The binder covered a largely nonpolar patch of strand and loop residues, together with the end of a nearby helix, on a CheW-like domain-containing protein from Nitrosomonadales. None of the binders was made or assayed, so all structures and effects on binding are computed predictions.

Target sequence: MTIGLPRRYGAPLAAAQEWIGFEVANIKFLVPHAQVNEISEMPPVFRLPNTGRWLFGLVNLHGNLVPVFDLASLIGGACNTKSKTMLLVLGRGDAIAAIVVNGIPNRKRFGASNRTSLPAFPESIRDYISNAYAEEEQVWLELDHVRFFEMMAHRISG

Starting minibinder, 91 residues: MSKEERIEKLIRKIMIAIIRLGKALSSMKGNNKAIDYILGVIAYNLPQSVKGVNEFFAKLEKLVSPEALEVVKKYKKEILAIAEELEKVRN

Here is the predicted structure of the unmutated complex.
Amino acid sequence: MTIGLPRRYGAPLAAAQEWIGFEVANIKFLVPHAQVNEISEMPPVFRLPNTGRWLFGLVNLHGNLVPVFDLASLIGGACNTKSKTMLLVLGRGDAIAAIVVNGIPNRKRFGASNRTSLPAFPESIRDYISNAYAEEEQVWLELDHVRFFEMMAHRISG
Amino acid sequence: MSKEERIEKLIRKIMIAIIRLGKALSSMKGNNKAIDYILGVIAYNLPQSVKGVNEFFAKLEKLVSPEALEVVKKYKKEILAIAEELEKVRN
Repeated sequence: MTIGLPRRYGAPLAAAQEWIGFEVANIKFLVPHAQVNEISEMPPVFRLPNTGRWLFGLVNLHGNLVPVFDLASLIGGACNTKSKTMLLVLGRGDAIAAIVVNGIPNRKRFGASNRTSLPAFPESIRDYISNAYAEEEQVWLELDHVRFFEMMAHRISG
Repeated sequence: MSKEERIEKLIRKIMIAIIRLGKALSSMKGNNKAIDYILGVIAYNLPQSVKGVNEFFAKLEKLVSPEALEVVKKYKKEILAIAEELEKVRN
């Protein structure tokens, strides 16, 4: 007779969620793993005239016209020259867009037990941060990339 | 609204319409060279006249897949209308 069956039954019912973790201007962020379309080196970038630094530019990604946003410019942090810049492409179809990130994004697995209080972070991104998760001594901010992209698209339209 | 502000607004409308055209072409296969051309035009040589718009579309039509020609024609009509309005404001 196995004694372990009741203990397995008592485990948390909610599974940890899969995330992609990335860094911008020394801040650690999360987006749902399912939202990641592609992670790549920077392709040729076409800047729009008379736009702020928050719009890094537009790229042709496999025949798709994709806007690329410079989240670091909104954060106002120092440029991380030790990390290779990468392109993090999120979403599908008409919602596809990208963020310039520092270093190679990686998988993270967080659930309710990892939830922690929001730390101090830049005011400029307040509207796009929903939750914080902790792993050891590191804190990761959940980025509402949909809201971020919607606000940035509104800025392009003027 | 000043004349200069009206002109700037219309130029921006042309740019946005060309971006939307590029996104529409992105949903169709075989338009990679057209997307590159559009990006270069947006970045460096945005058309601001009926003549400029016609020249842009003449070249674009040679770069798109045959299946894209109806979409290109739709956007050409829209962008020409904006360029005509821009010319009226400037004159």

Two binder helices formed the starting interface. On helix 1, M15, I16 and I19 lay against target L48, S157 and L58, respectively, while R12 and S26 hydrogen-bonded to the target backbone at I156 and L65. On helix 2, N32, I35 and D36 gathered around target N60, L39 sat among target F46, L58, V59, N60 and L65, and I42 and A43 met target L48 and F46. Each variant was built on, and compared with, the best design up to that point, termed the baseline.

Variant 1 combined R12H and I16V in helix 1, and the modelled interface improved. Histidine kept arginine's hydrogen bond to the backbone of target I156, and valine, like isoleucine, rested against target S157. Smaller side chains evidently sufficed here, although the unchanged contacts did not explain the gain. Both replacements were carried forward.

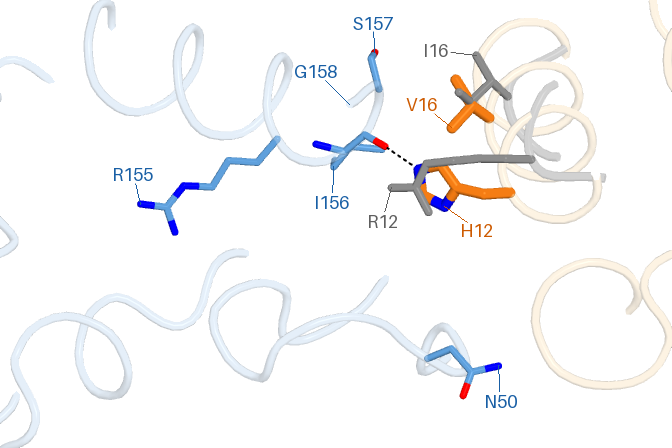
R12H and I16V near target I156 and S157, with old side chains gray, new ones orange and target residues blue. Throughout, dashed lines are the polar contacts of just the one model drawn; the description keeps to bonds found in a majority of the models.

Variant 2, with M28L and D36N, was expected to enhance affinity. Loop position 28 had no persistent contact with the target before or after. At position 36, a neutral amide took over the carboxylate's hydrogen bond to target N60, and binder I42 additionally reached target L58. Neither replacement could be credited alone, and both entered the baseline.

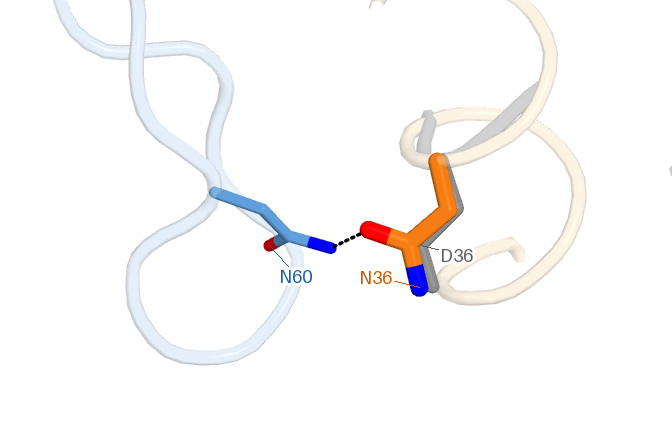
D36N beside target N60.

In variant 3, I19F and N32Y caused the modelled interface to deteriorate sharply. Phenylalanine extended from target L58 to L65 and I156, while tyrosine stayed against target G63 and bonded to N60 through its own backbone. However, binder L39 lost target V59, and binder I42 lost target L58. The rings may have made their contacts at the expense of helix 2's fit.

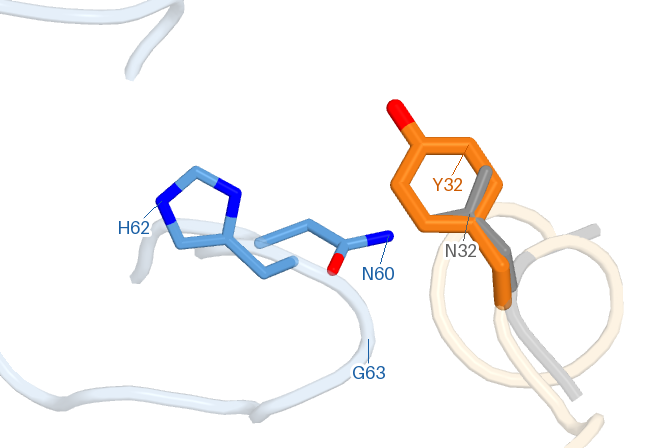
N32Y with target N60, H62 and G63.

Variant 4 paired I19K with A43G and was expected to reduce affinity greatly. No reliable binding arrangement emerged. Lysine would bring a charge to the spot where isoleucine had met nonpolar target L58, and glycine would remove the methyl group that had touched target F46. Either could have been responsible.

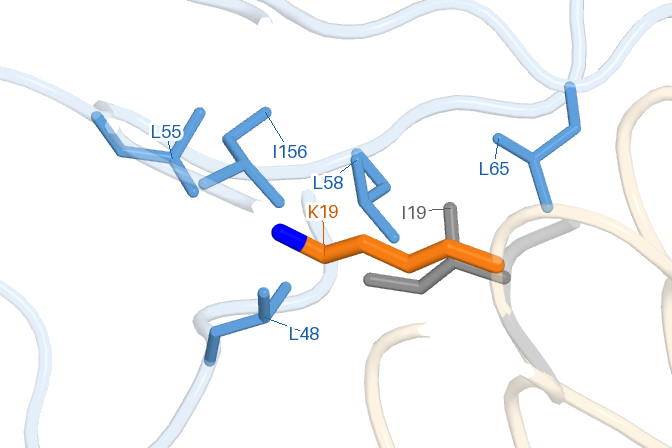
I19K superimposed on the baseline pose, near target L48, L58 and L65.

With M15I and V16K, in variant 5, the modelled interface deteriorated severely, and the binder could not be placed with confidence. In the baseline, M15 had contacted target L48, and V16 had lain against target I156 and S157. A branched isoleucine may have lacked methionine's flexible reach, or a long, charged lysine may have fitted poorly in valine's space.

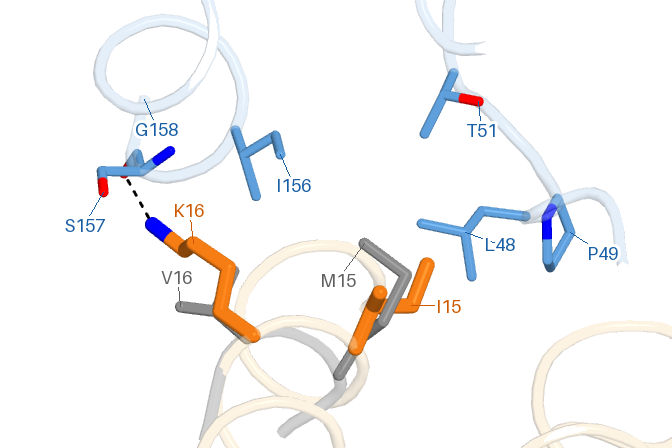
M15I and V16K near target L48, I156 and S157.

Variant 6 carried V16N and G22L, which were predicted to reduce affinity substantially. Its position on the target was uncertain. Asparagine put a polar group where valine had met target I156 and S157, and leucine added bulk where glycine had only grazed target L65. Lost nonpolar contact and crowding were both plausible causes.

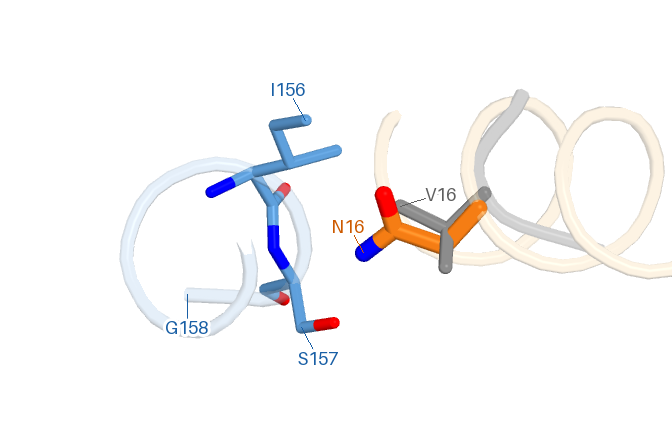
V16N overlaid on the baseline pose beside target I156, S157 and G158.

H12F and K23M, in variant 7, produced a large deterioration of the modelled interface, leaving no dependable pose. Phenylalanine's ring could not donate a hydrogen bond to the backbone of target I156 as histidine's could. Methionine removed a positive charge that had lain at the fringe of target L65 and the acidic D94. The two effects were not separated.

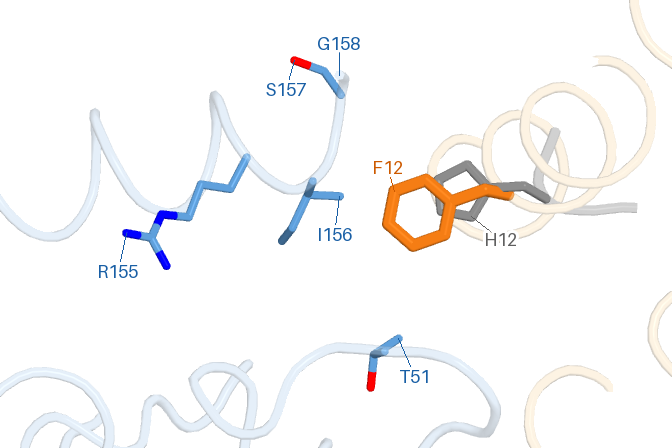
H12F near target T51, R155 and I156.

Variant 8 introduced N32S and I42L in helix 2 and was expected to enhance affinity. Asparagine had bonded to target N60 and touched G63, whereas serine held N60 through both its side chain and its backbone. Leucine only brushed target L48, P49 and L58, a looser contact than isoleucine's, and binder M15 shifted from target L48 to T51. The added backbone bond may have helped, although serine was not examined alone. Both replacements joined the baseline.

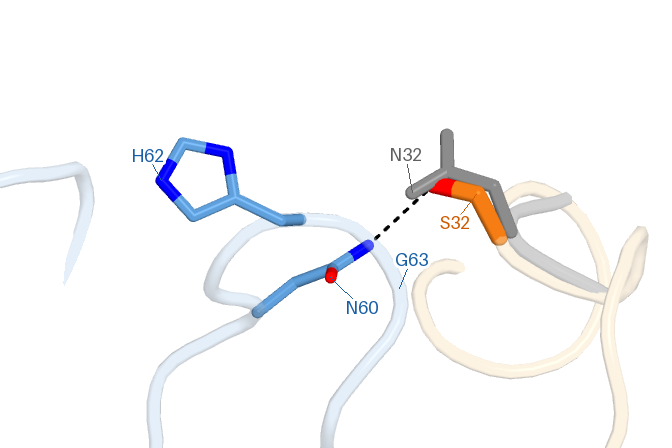
N32S with target N60, H62 and G63.

Variant 9, bearing G40P and E78K, left predicted affinity essentially unchanged. Proline settled against target F46, which glycine had scarcely reached, while position 78 on helix 4 stayed out of the interface. Binder Y44 also met target F46 and binder M15 regained target L48, but binder S32 lost its backbone bond to target N60. Gains and losses may have cancelled, and neither replacement was kept.

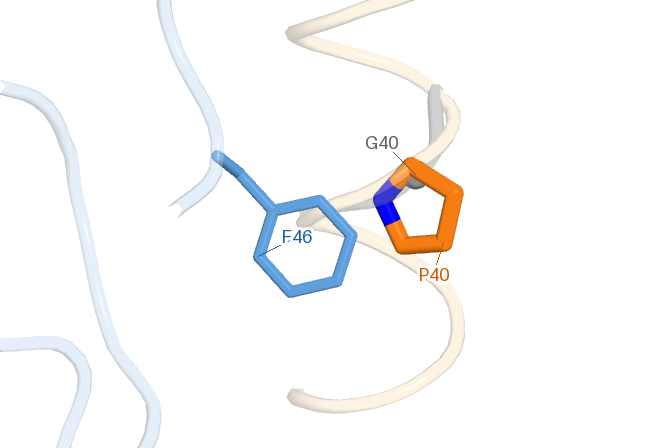
G40P beside target F46.

In variant 10, L39D and L42M were expected to reduce affinity greatly. No credible pose was obtained. L39 had occupied the middle of the patch, among target F46, L58, V59, N60 and L65, where burying a carboxylate would probably be costly. Position 42 had made only glancing contacts, but a contribution from methionine could not be excluded.

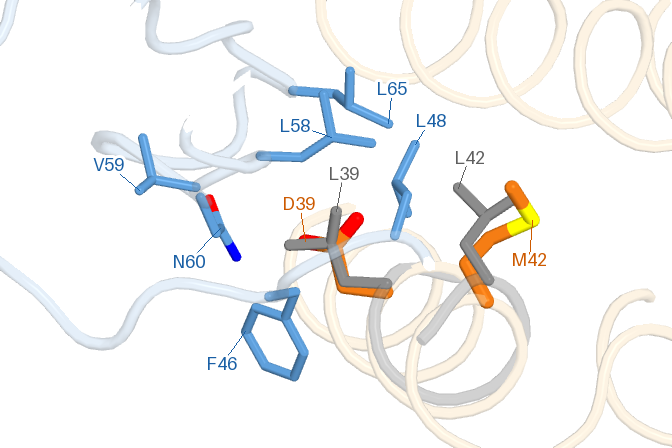
L39D and L42M superimposed on the baseline pose, with target F46, L48, L58 and L65.

Variant 11 combined K13R with L39A, and the modelled interface deteriorated markedly. Of leucine's target partners, alanine retained only F46, and binder I19 also lost its contact with target L58. Since position 13 made no lasting contact as either lysine or arginine, the space left at position 39 was the likelier cause.

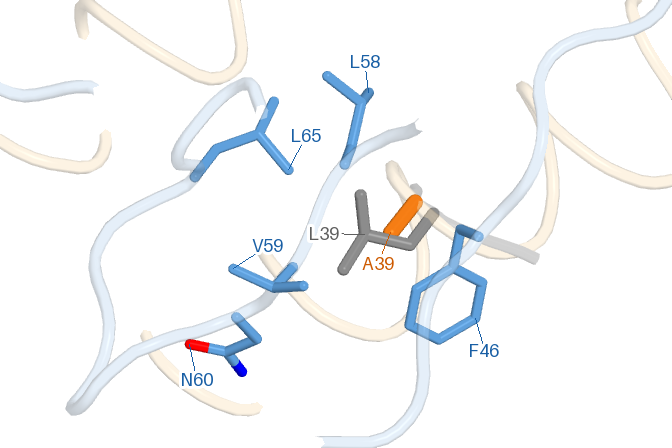
L39A with target F46, L58, V59, N60 and L65.

A large reduction in affinity was predicted for the next pairing, I19V with A43M.

Variant 12, which carried these replacements, had a valine that fell almost short of target L58, where isoleucine had been firmly seated. Methionine kept alanine's contact with target F46, and binder L42 gained target L48, but binder M15 and L39 lost target T51 and V59, respectively. Shortening one side chain while lengthening the other may have unsettled the helices.

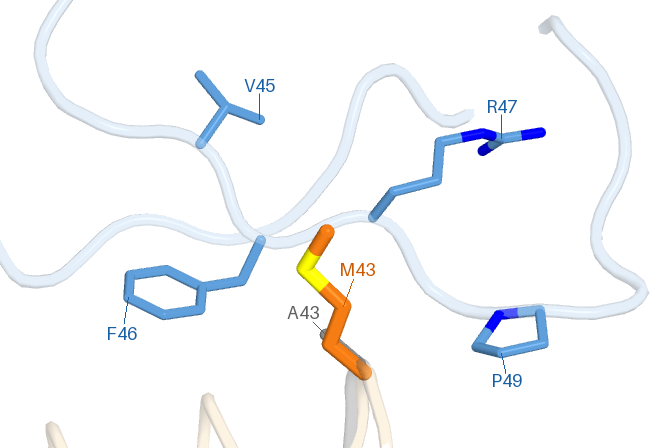
A43M near target F46, R47 and P49.

Variant 13, with L46N and Y75F, left the modelled interface about as favorable as before. Neither binder position, 46 in a loop or 75 on helix 4, engaged the target consistently before or after replacement, in keeping with the neutral result. The baseline was retained.

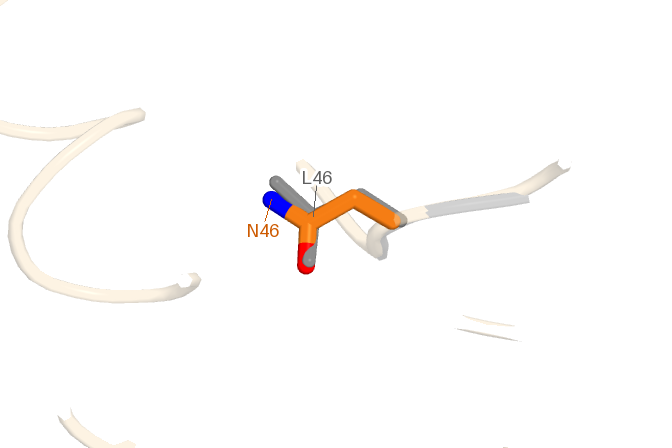
L46N in the binder, with no target residue near enough to be drawn.

S32H and L39F, in variant 14, were expected to reduce affinity severely, and the binding geometry was unresolved. Histidine replaced the small hydroxyl side chain that had bonded to target N60. Phenylalanine preserved the nonpolar character of position 39, but its rigid ring may not have fitted among target F46, L58 and L65.

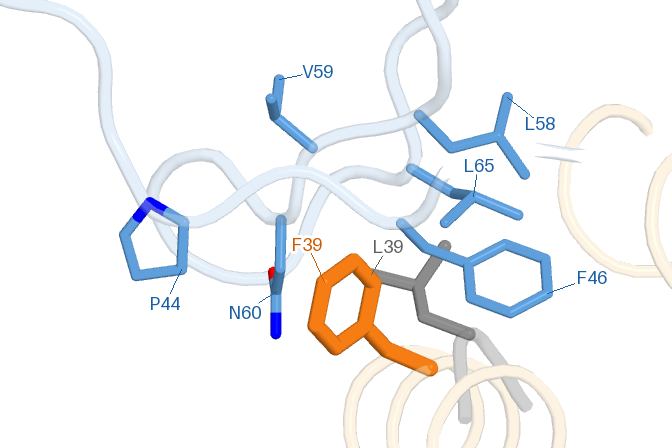
L39F among target F46, L58, N60 and L65.

Variant 15 introduced I35L and A43E, and the modelled interface deteriorated. Position 35 kept target N60 but exchanged L65 for G63 and N64. Glutamate stayed against target F46 and added contact with R47, including a hydrogen bond to its backbone. Binder M15 and L42 gained target L48 and binder K23 gained target L65, while binder L39 lost target V59. The new contacts may not have repaid a poorer central fit or the partial burial of a charge.

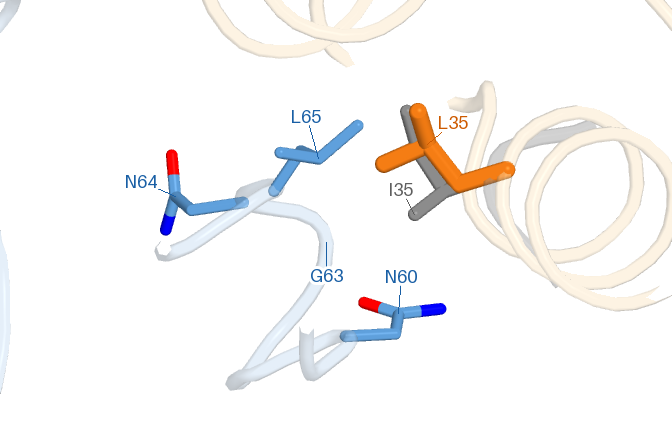
I35L beside target N60, G63, N64 and L65.

With G22N and L39H, variant 16 was predicted to lose much of the baseline's affinity. The binder found no well-defined placement. Asparagine added a side chain close to target L65, and histidine put a polar ring into the mostly nonpolar site that leucine had filled. Either might have prevented close packing.

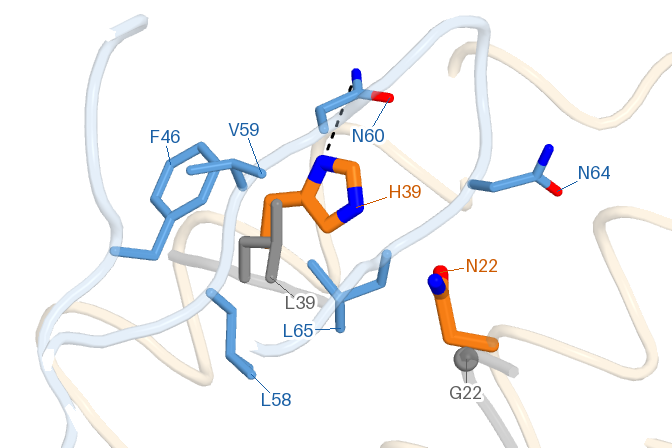
G22N and L39H near target F46, L58, N64 and L65.

Variant 17 placed G22I and K23Y side by side on helix 1, and the modelled interface deteriorated greatly, with no trustworthy pose. Both original residues had only skimmed target L65, with lysine also approaching target D94. Such light contact did not necessarily mean spare room, and the bulkier pair may have pushed the helix away.

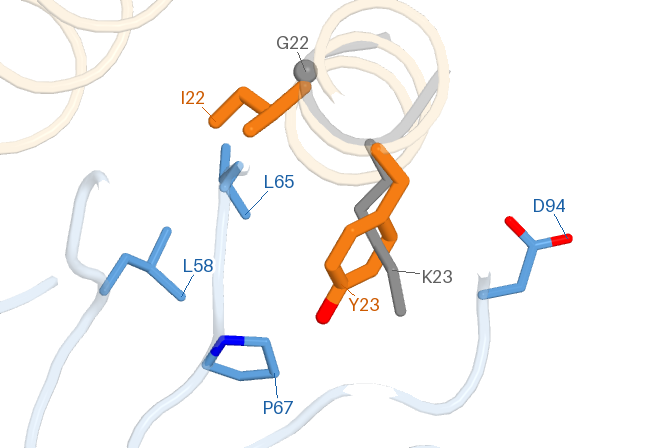
G22I and K23Y overlaid on the baseline pose, near target L65, P67 and D94.

In variant 18, S26A and A43V were expected to reduce affinity sharply. Alanine still touched target N64 but lacked serine's hydrogen bond to the backbone of L65, while valine remained against target F46. Binder S32 also lost its bonds to target N60, and binder L39 lost target V59, suggesting that the disturbance spread beyond the replaced residues.

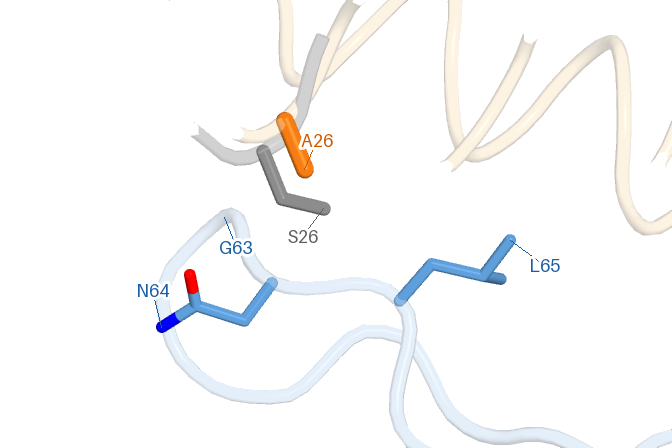
S26A beside target G63, N64 and L65.

The best design overall was variant 8, which carried R12H, I16V, M28L, N32S, D36N and I42L. Its interface was modelled with confidence, and its predicted binding was far better than that of the starting design.

Final sequence: MSKEERIEKLIHKIMVAIIRLGKALSSLKGNSKAINYILGVLAYNLPQSVKGVNEFFAKLEKLVSPEALEVVKKYKKEILAIAEELEKVRN

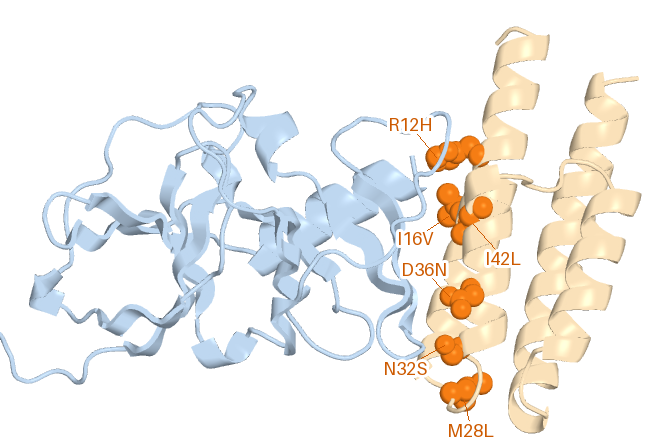
The final complex, with the target pale blue, the binder pale orange and side chains that differ from the start as orange spheres.

Because replacements came in pairs, preferences at single positions remained inferences. The predictions favored medium-sized aliphatic side chains at the center, with binder L39 among target F46, L58, V59 and L65, and binder I19 against target L58. Every variant that made either position smaller, aromatic or charged fared much worse. Around this center they favored compact hydrogen-bonding residues on the binder: H12 and S26 for the target backbone at I156 and L65, and S32 and N36 for target N60. Binder M15, V16, I35 and A43 supplied the flanking nonpolar contacts.

The predictions argued against polar side chains at binder position 16, added bulk at G22, rings at position 32, and removal of the hydrogen-bonding groups at positions 12 and 26. No variant that replaced A43, whether with a smaller or a larger residue, matched its baseline. Overall, they favored preserving the fit around binder L39 over adding contacts at the edges.